The target is a glyoxalase/fosfomycin resistance/dioxygenase domain-containing protein from Actinomycetes. Its site consists mostly of loops, flanked by helices and strands, and the binder is a nanobody.

Target sequence: MAGTISTYVTFNGYTAEVLKHWQEVFGGELNLLTYADTKMEGMPFEPPADALAHGVLTLPGGLISGGDSMDGEYPIRDTAYSMLYNAESVEDARERIATMVAAGGEETMKFETAPWGGSYGQVFDKYGVMWSFSAM

Starting nanobody: EVQLLESGGGEVQPGGSLRLSCAASGFTFSNSLMSWYRQAPGKQREWVSHITPRGSTSYAESVKGRFTISRDNAKNTLYLQMSSLRAEDTAVYYCARVKLRNFNVSIVWGQGTLVTVKP

Modelled complex:
């Protein structure tokens, strides 16, 4: 069986909130495990009740995982990394873009025909995460 | 370099009040989980209270209603207001910063400040 690669995201105490937003935009199954849910004996600190140890948003085509940081906010905008959604169709992409923008996102590149023949656009979601949208 | 400097400890009568401070430097204070712990002679260090980056507070049952944690992000300072103090509150109180990411946990401790509640 082949290994897989997926994105792991870390937000400063609000990762579950971000993953729930992405579930609203893309659908899929969301599974959240807090540090409190792990019931780990011998934790070197008292975890906040809602601190996310591990969350997974699962789509038919892949997954995104994440957990909380309690020691700093990492850069969200202007990084070498961004998210890419490869949509099933132009209509699928437009629906996801519309949902993200309605929730407070900012469309920064209009979704339209690209030089390579497909359609492409860019949206920053309400948390500042850059999403590229591509459809053939 | 992360530094945590506690102050405000001392001797106090039962029923009295003290305010502990922890001056923090070397990290982004406002984005950090900050905690108070205490250690009585011959006992294990125990959690007292914490305040999350988002401002949520929690307390150990033994201090609930008597102690209040707060932070001043402009001054990079953590506070613990203690009232209705009891003999069993006698301990060294430690400011702590928890570094947490992806199950990787480490704690930076201050040097501690002694609180003595006279019997």

Numbering is sequential along each chain. The target offers a hydrophobic surface formed by Tyr35, Pro44, Phe45, Pro48 and Met70, along with the acidic Glu17, Asp71 and Glu73. All three CDRs of the nanobody meet the site, as do its framework residues Tyr37 and Trp47.

All structures and binding outcomes here are computed rather than measured. Each variant is built on and compared with the baseline, the best design so far.

## R54G and R101G

In the R54G, R101G variant, predicted recognition of the target is poorer than in the baseline. Binder Arg54 normally pairs with target Glu17 and lies against Tyr14, while binder Arg101 rests on target Tyr74. Glycine can supply none of these side-chain contacts, but the new pose is too uncertain to interpret.

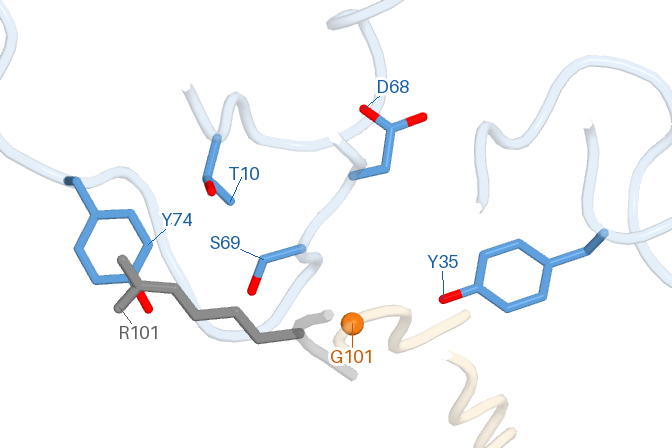
R101G, with the old side chain in gray, the new residue in orange, and target Thr10, Tyr35, Asp68, Ser69 and Tyr74 in blue. Dashes in these pictures mark polar contacts in a single prediction; only those that persist from model to model count as bonds in the text.

## T52W

In models of the complex, the T52W variant binds less favorably than the baseline. Thr52 in CDR2 sits against target Pro48. An indole may be too large here, although no reliable pose shows a clash.

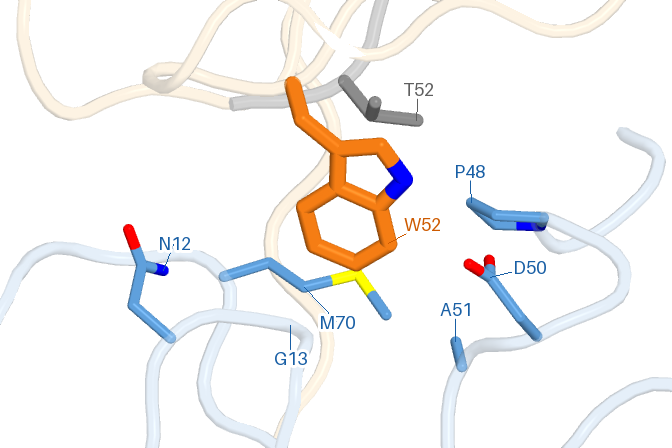
T52W beside target Pro48, Asp50 and Met70.

## P53Y and R54V

For the P53Y, R54V variant, the interface is predicted to be weaker. Pro53 in CDR2 fits against target Asn12 and Met70. The variant has no dependable pose, so reshaping this loop and removing the salt bridge to target Glu17 both remain possible causes.

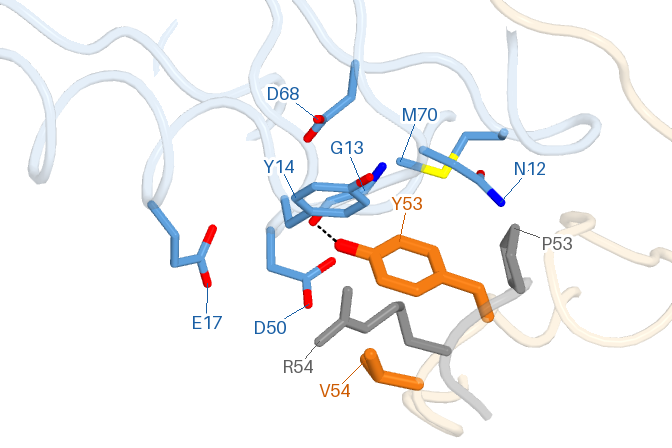
P53Y and R54V near target Asn12, Tyr14, Glu17 and Met70.

## P53Y, L100R and V105L

With P53Y, L100R and V105L, computed recognition falls below the baseline. In CDR3, Leu100 nestles among target Tyr35, Phe45 and Met70, and Val105 covers target Pro44 and Phe45. Bringing a charge into this hydrophobic patch could be costly, but the geometry is unresolved and any of the replacements could contribute.

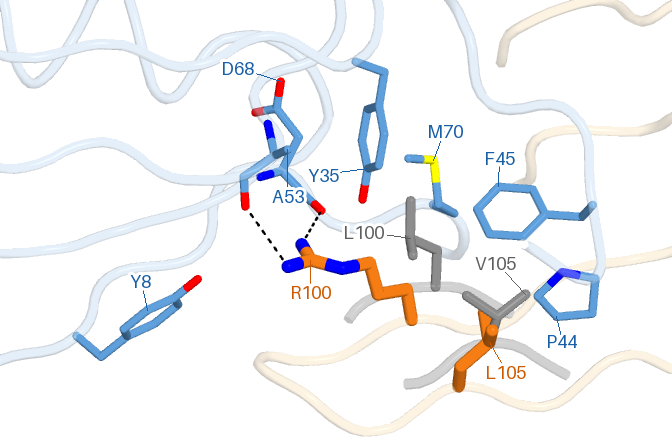
L100R and V105L among target Tyr35, Pro44, Phe45 and Met70.

## N31K

The modelled N31K variant binds more favorably and becomes the baseline. Like asparagine, lysine at this CDR1 position touches target Asn12, Gly72 and Glu73, and its backbone hydrogen-bonds to the first two. The unchanged contacts do not explain the gain, though a positive charge plausibly suits the acidic surroundings.

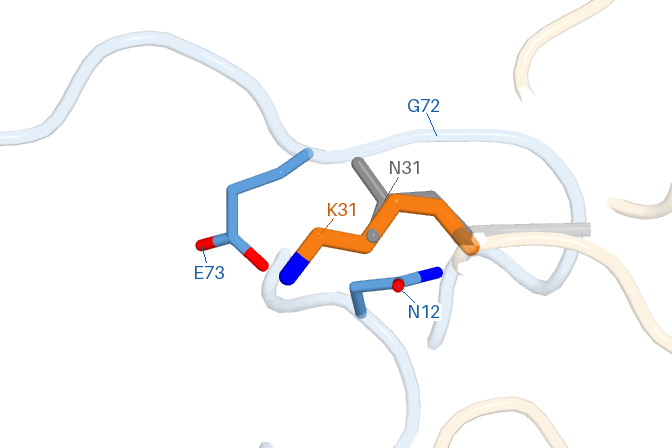
N31K beside target Asn12, Gly72 and Glu73.

## S32Y, V98I and I107V

For the S32Y, V98I, I107V variant, predicted binding is far worse. Ser32 in CDR1 only grazes target Met70 and Asp71, whereas tyrosine presses on Asp71 and hydrogen-bonds to its backbone. In CDR3, Ile98 keeps its predecessor's contact with target Phe45, while Val107 loses Phe45 and retains Pro44. Contacts also appear elsewhere, including a salt bridge from binder Lys31 to target Glu73, so added contacts alone are a poor guide.

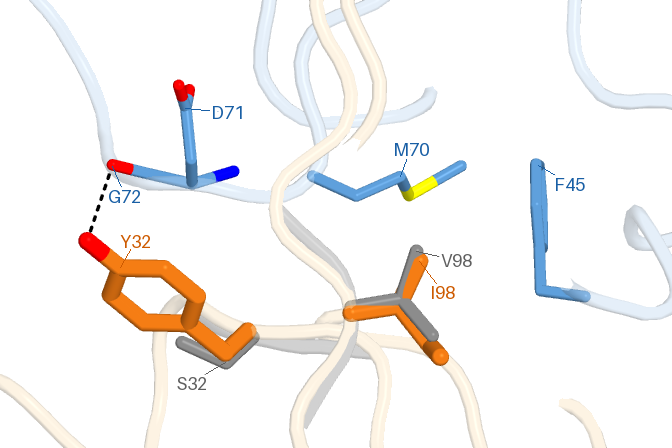
S32Y and V98I with target Phe45, Met70, Asp71 and Gly72.

## S32Y

With S32Y alone, predicted recognition is far poorer than in the baseline. No trustworthy pose emerges, but this replacement is evidently enough for a large loss. The small serine probably leaves room for the target loop bearing Met70 and Asp71.

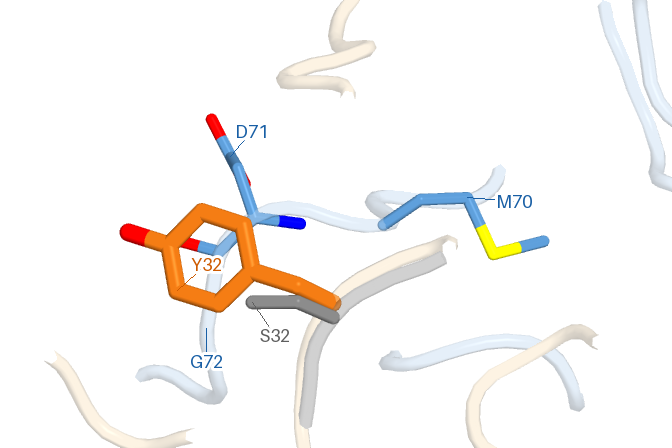
S32Y beside target Met70, Asp71 and Gly72.

## L33Y

In the modelled complex, L33Y binds much less favorably. Leu33 in CDR1 lies against target Phe45, Pro48 and Met70, sharing a backbone hydrogen bond with the last. The variant cannot be placed reliably, but a longer, rigid side chain with a polar tip seems a poor fit for that surface.

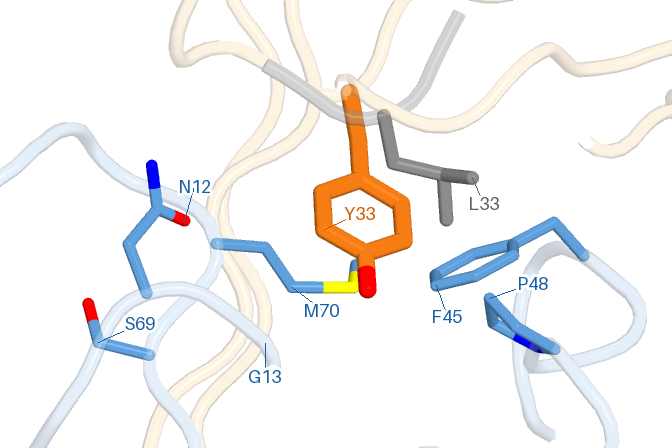
L33Y among target Phe45, Pro48 and Met70.

## R54K, L100K and V105W

For the R54K, L100K, V105W variant, the computed interface is weaker. Binder Lys54 keeps the charge yet loses target Glu17 and Tyr14, merely brushing Gly13. Binder Lys100 hydrogen-bonds to target Tyr35 and Asp71, but binder positions 33, 100 and 105 all let go of target Phe45. The new polar bonds apparently do not repay these losses.

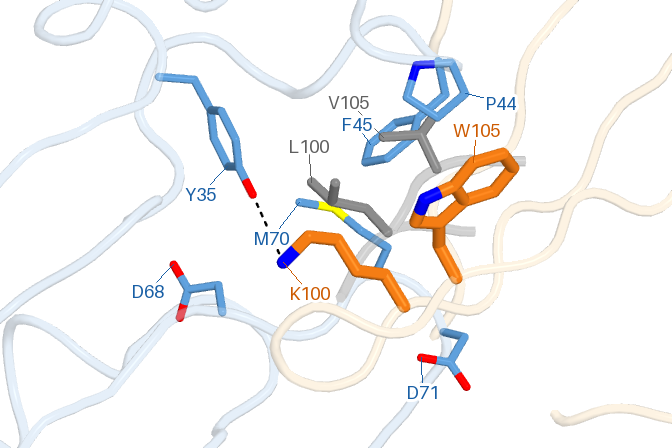
L100K and V105W with target Tyr35, Pro44, Phe45, Met70 and Asp71.

## T57I and R101Y

In the T57I, R101Y variant, predicted recognition improves, and both replacements enter the baseline. Position 57 in CDR2 has no consistent target contact before or after. In CDR3, Arg101 had packed against and hydrogen-bonded to target Tyr74; the tyrosine lies on target Thr10 and Ser69 instead.

Binder Arg97 and Lys99 gain salt bridges to target Asp71. These may outweigh the hydrogen bonds to the target backbone lost by binder Leu33 and His50, though neither replacement can be credited separately.

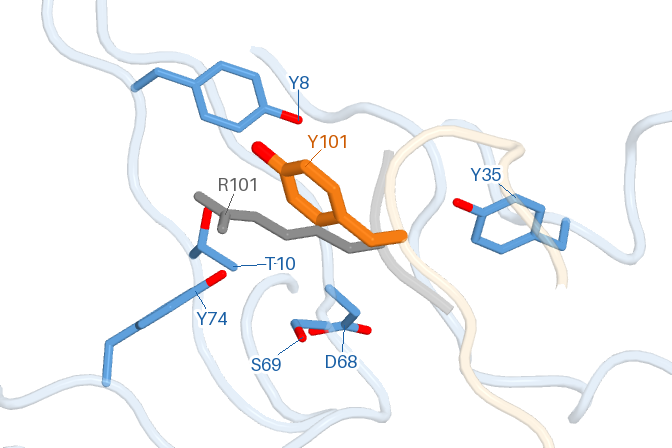
R101Y near target Thr10, Ser69 and Tyr74.

## S32Y, I57T and V98I

Modelled with the target, the S32Y, I57T, V98I variant binds far less favorably. Binder Thr57 makes no steady contact, and Ile98 still meets target Phe45. Binder Tyr32 again presses on target Asp71, which loses its salt bridges to binder Arg97 and Lys99. Given its effect alone, S32Y is the likeliest cause.

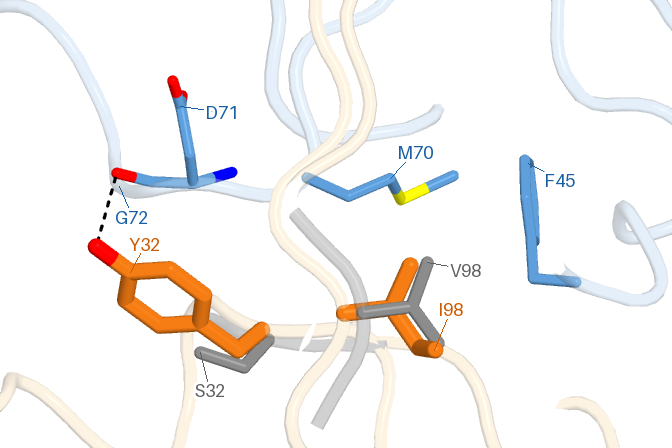
S32Y and V98I near target Phe45, Met70, Asp71 and Gly72.

## H50W, R54M and L100Y

For the H50W, R54M, L100Y variant, the interface is expected to be much weaker. Larger rings replace binder His50, on target Pro48, and binder Leu100, in the hydrophobic patch, while methionine cannot form the salt bridge to target Glu17. Without a credible pose, crowding and charge loss remain conjectures.

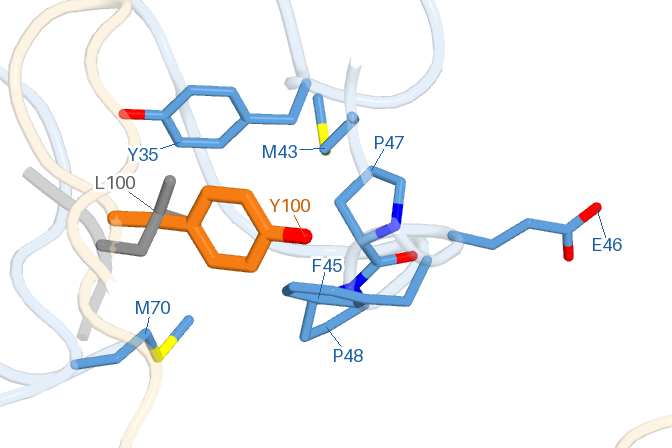
L100Y among target Tyr35, Phe45, Pro48 and Met70.

## R54K, F103N and I107W

With R54K, F103N and I107W, computed recognition is far poorer. Binder Lys54 again misses target Glu17. In CDR3, Asn103 gives up phenylalanine's packing against target Tyr35, Thr38 and Met40 but adds a backbone bond to target Ala53, while Trp107 spreads over target Met43, Pro44 and Phe45. These additions seem insufficient, especially as binder Lys99 also loses its salt bridge.

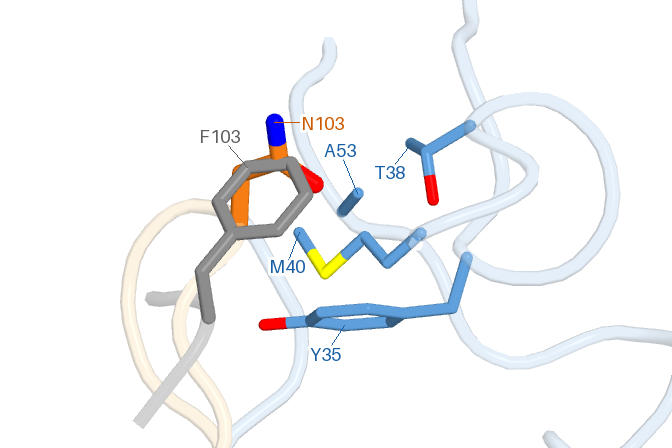
F103N with target Tyr35, Thr38, Met40 and Ala53.

## R54K, N102V and V105Y

In models of the complex, the R54K, N102V, V105Y variant binds much less favorably. In the baseline, the backbone of binder Asn102 bonds to target Tyr35, and the compact binder Val105 covers target Pro44 and Phe45. The new arrangement is too uncertain to separate changes there from the removal of binder Arg54.

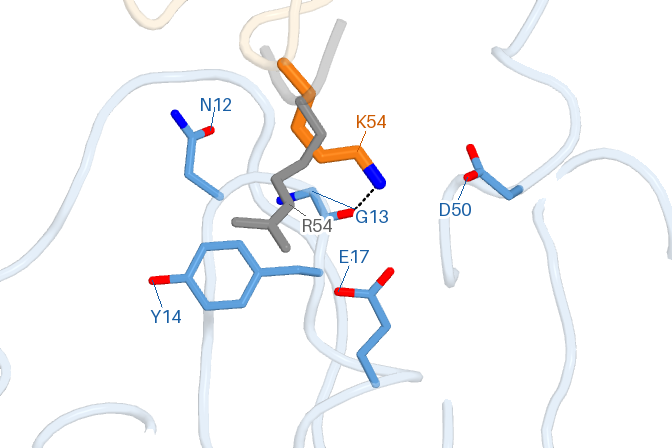
R54K near target Gly13, Tyr14 and Glu17.

## T52Q, R54N and I107F

For the T52Q, R54N, I107F variant, predicted binding is far worse. Binder Gln52 adds a hydrogen bond to target Asp50, and Phe107 trades target Pro44 for Phe45. However, binder Asn54 reaches neither target Tyr14 nor Glu17, and binder Tyr37, Val98 and Lys99 each lose an interaction. The cost may be spread across the interface.

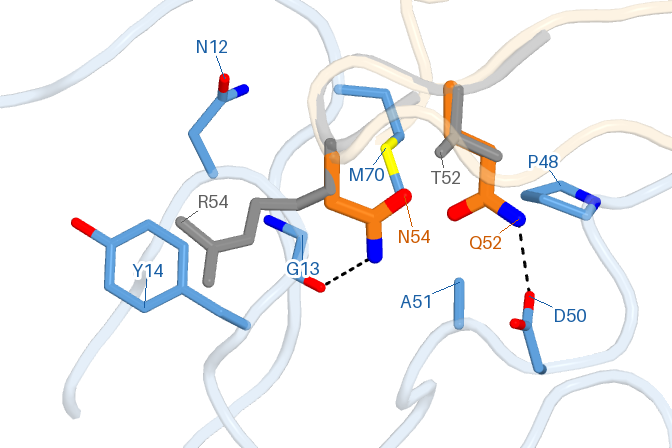
T52Q and R54N with target Gly13, Tyr14, Pro48 and Asp50.

## R54V and V105A

In the R54V, V105A variant, predicted recognition drops sharply. Both smaller side chains keep their packing partners, target Tyr14 for valine and target Pro44 and Phe45 for alanine. Yet the salt bridge to target Glu17 disappears, and binder Tyr101, Asn102 and Ile107 lose contacts, suggesting a less settled CDR3.

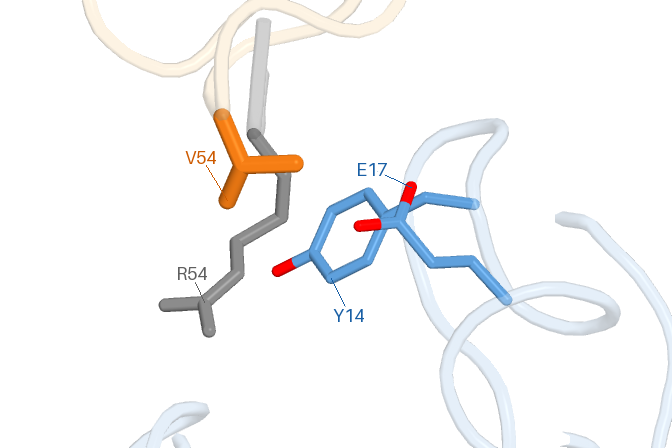
R54V beside target Tyr14 and Glu17, with the old binder laid onto the new pose.

## S58G, Y101R and F103P

The modelled S58G, Y101R, F103P variant binds more favorably and becomes the baseline. Position 58 in CDR2 has no steady target contact either way. The restored binder Arg101 now forms a salt bridge with target Asp71, as binder Lys99 loses its own. Binder Pro103 only skims target Tyr35, surrendering phenylalanine's broad packing.

Elsewhere, binder Lys31 and Leu33 gain backbone bonds to target Asp71 and Met70, respectively. Proline or glycine may help the loops settle, but their effects cannot be separated from the arginine's.

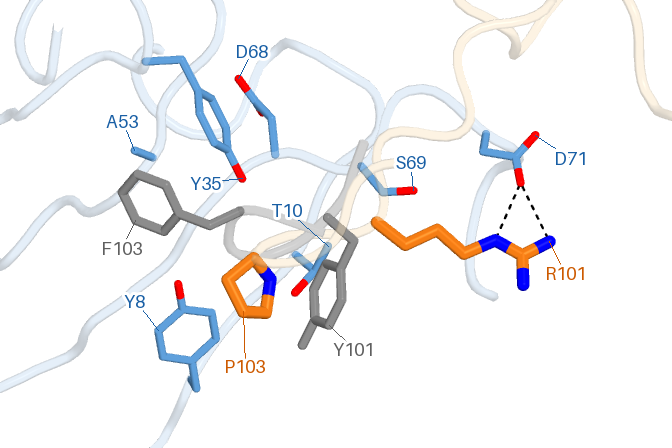
Y101R and F103P with target Thr10, Tyr35, Ala53, Ser69 and Asp71.

## The resulting design

This last variant is the best overall, carrying N31K, T57I, S58G and F103P. It is predicted to bind far better than the starting nanobody, with moderate confidence in the modelled interface.

Final nanobody: EVQLLESGGGEVQPGGSLRLSCAASGFTFSKSLMSWYRQAPGKQREWVSHITPRGSIGYAESVKGRFTISRDNAKNTLYLQMSSLRAEDTAVYYCARVKLRNPNVSIVWGQGTLVTVKP

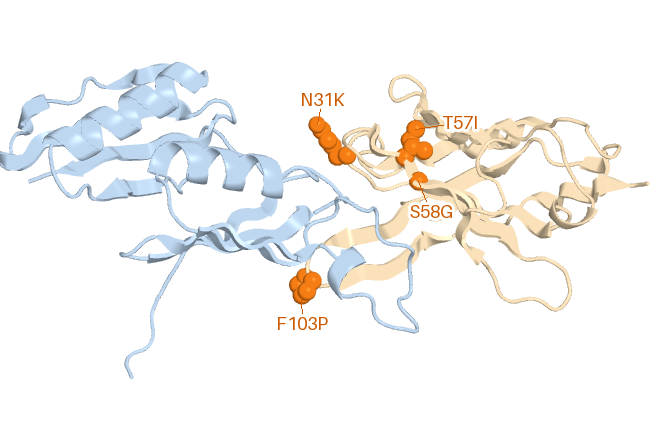
The final complex, with the target in pale blue, the binder in pale orange and side chains that differ from the start as orange spheres.

## What the target wants

The predictions favor aliphatic side chains over the target's Pro44, Phe45, Pro48 and Met70, supplied by binder Leu33, Val98, Leu100, Val105 and Ile107. Backbone hydrogen bonds from binder positions 31, 33 and 100 hold the target loop from Met70 to Gly72, and the polar binder Asn102 bonds to target Tyr8 and Tyr35.

Around this core they favor positive charge: binder Lys31 for target Glu73, binder Arg97 and Arg101 for target Asp71, and binder Arg54 for target Glu17. Every variant lacking Arg54 fares worse, even with lysine there, although each also carries other replacements. Binder position 103 need not be aromatic.

The clearest thing to avoid is a large aromatic side chain at binder position 32, 33 or 52, where single replacements weaken predicted binding. Charge or extra bulk at binder position 100 also looks unfavorable, though that evidence comes only from combined replacements.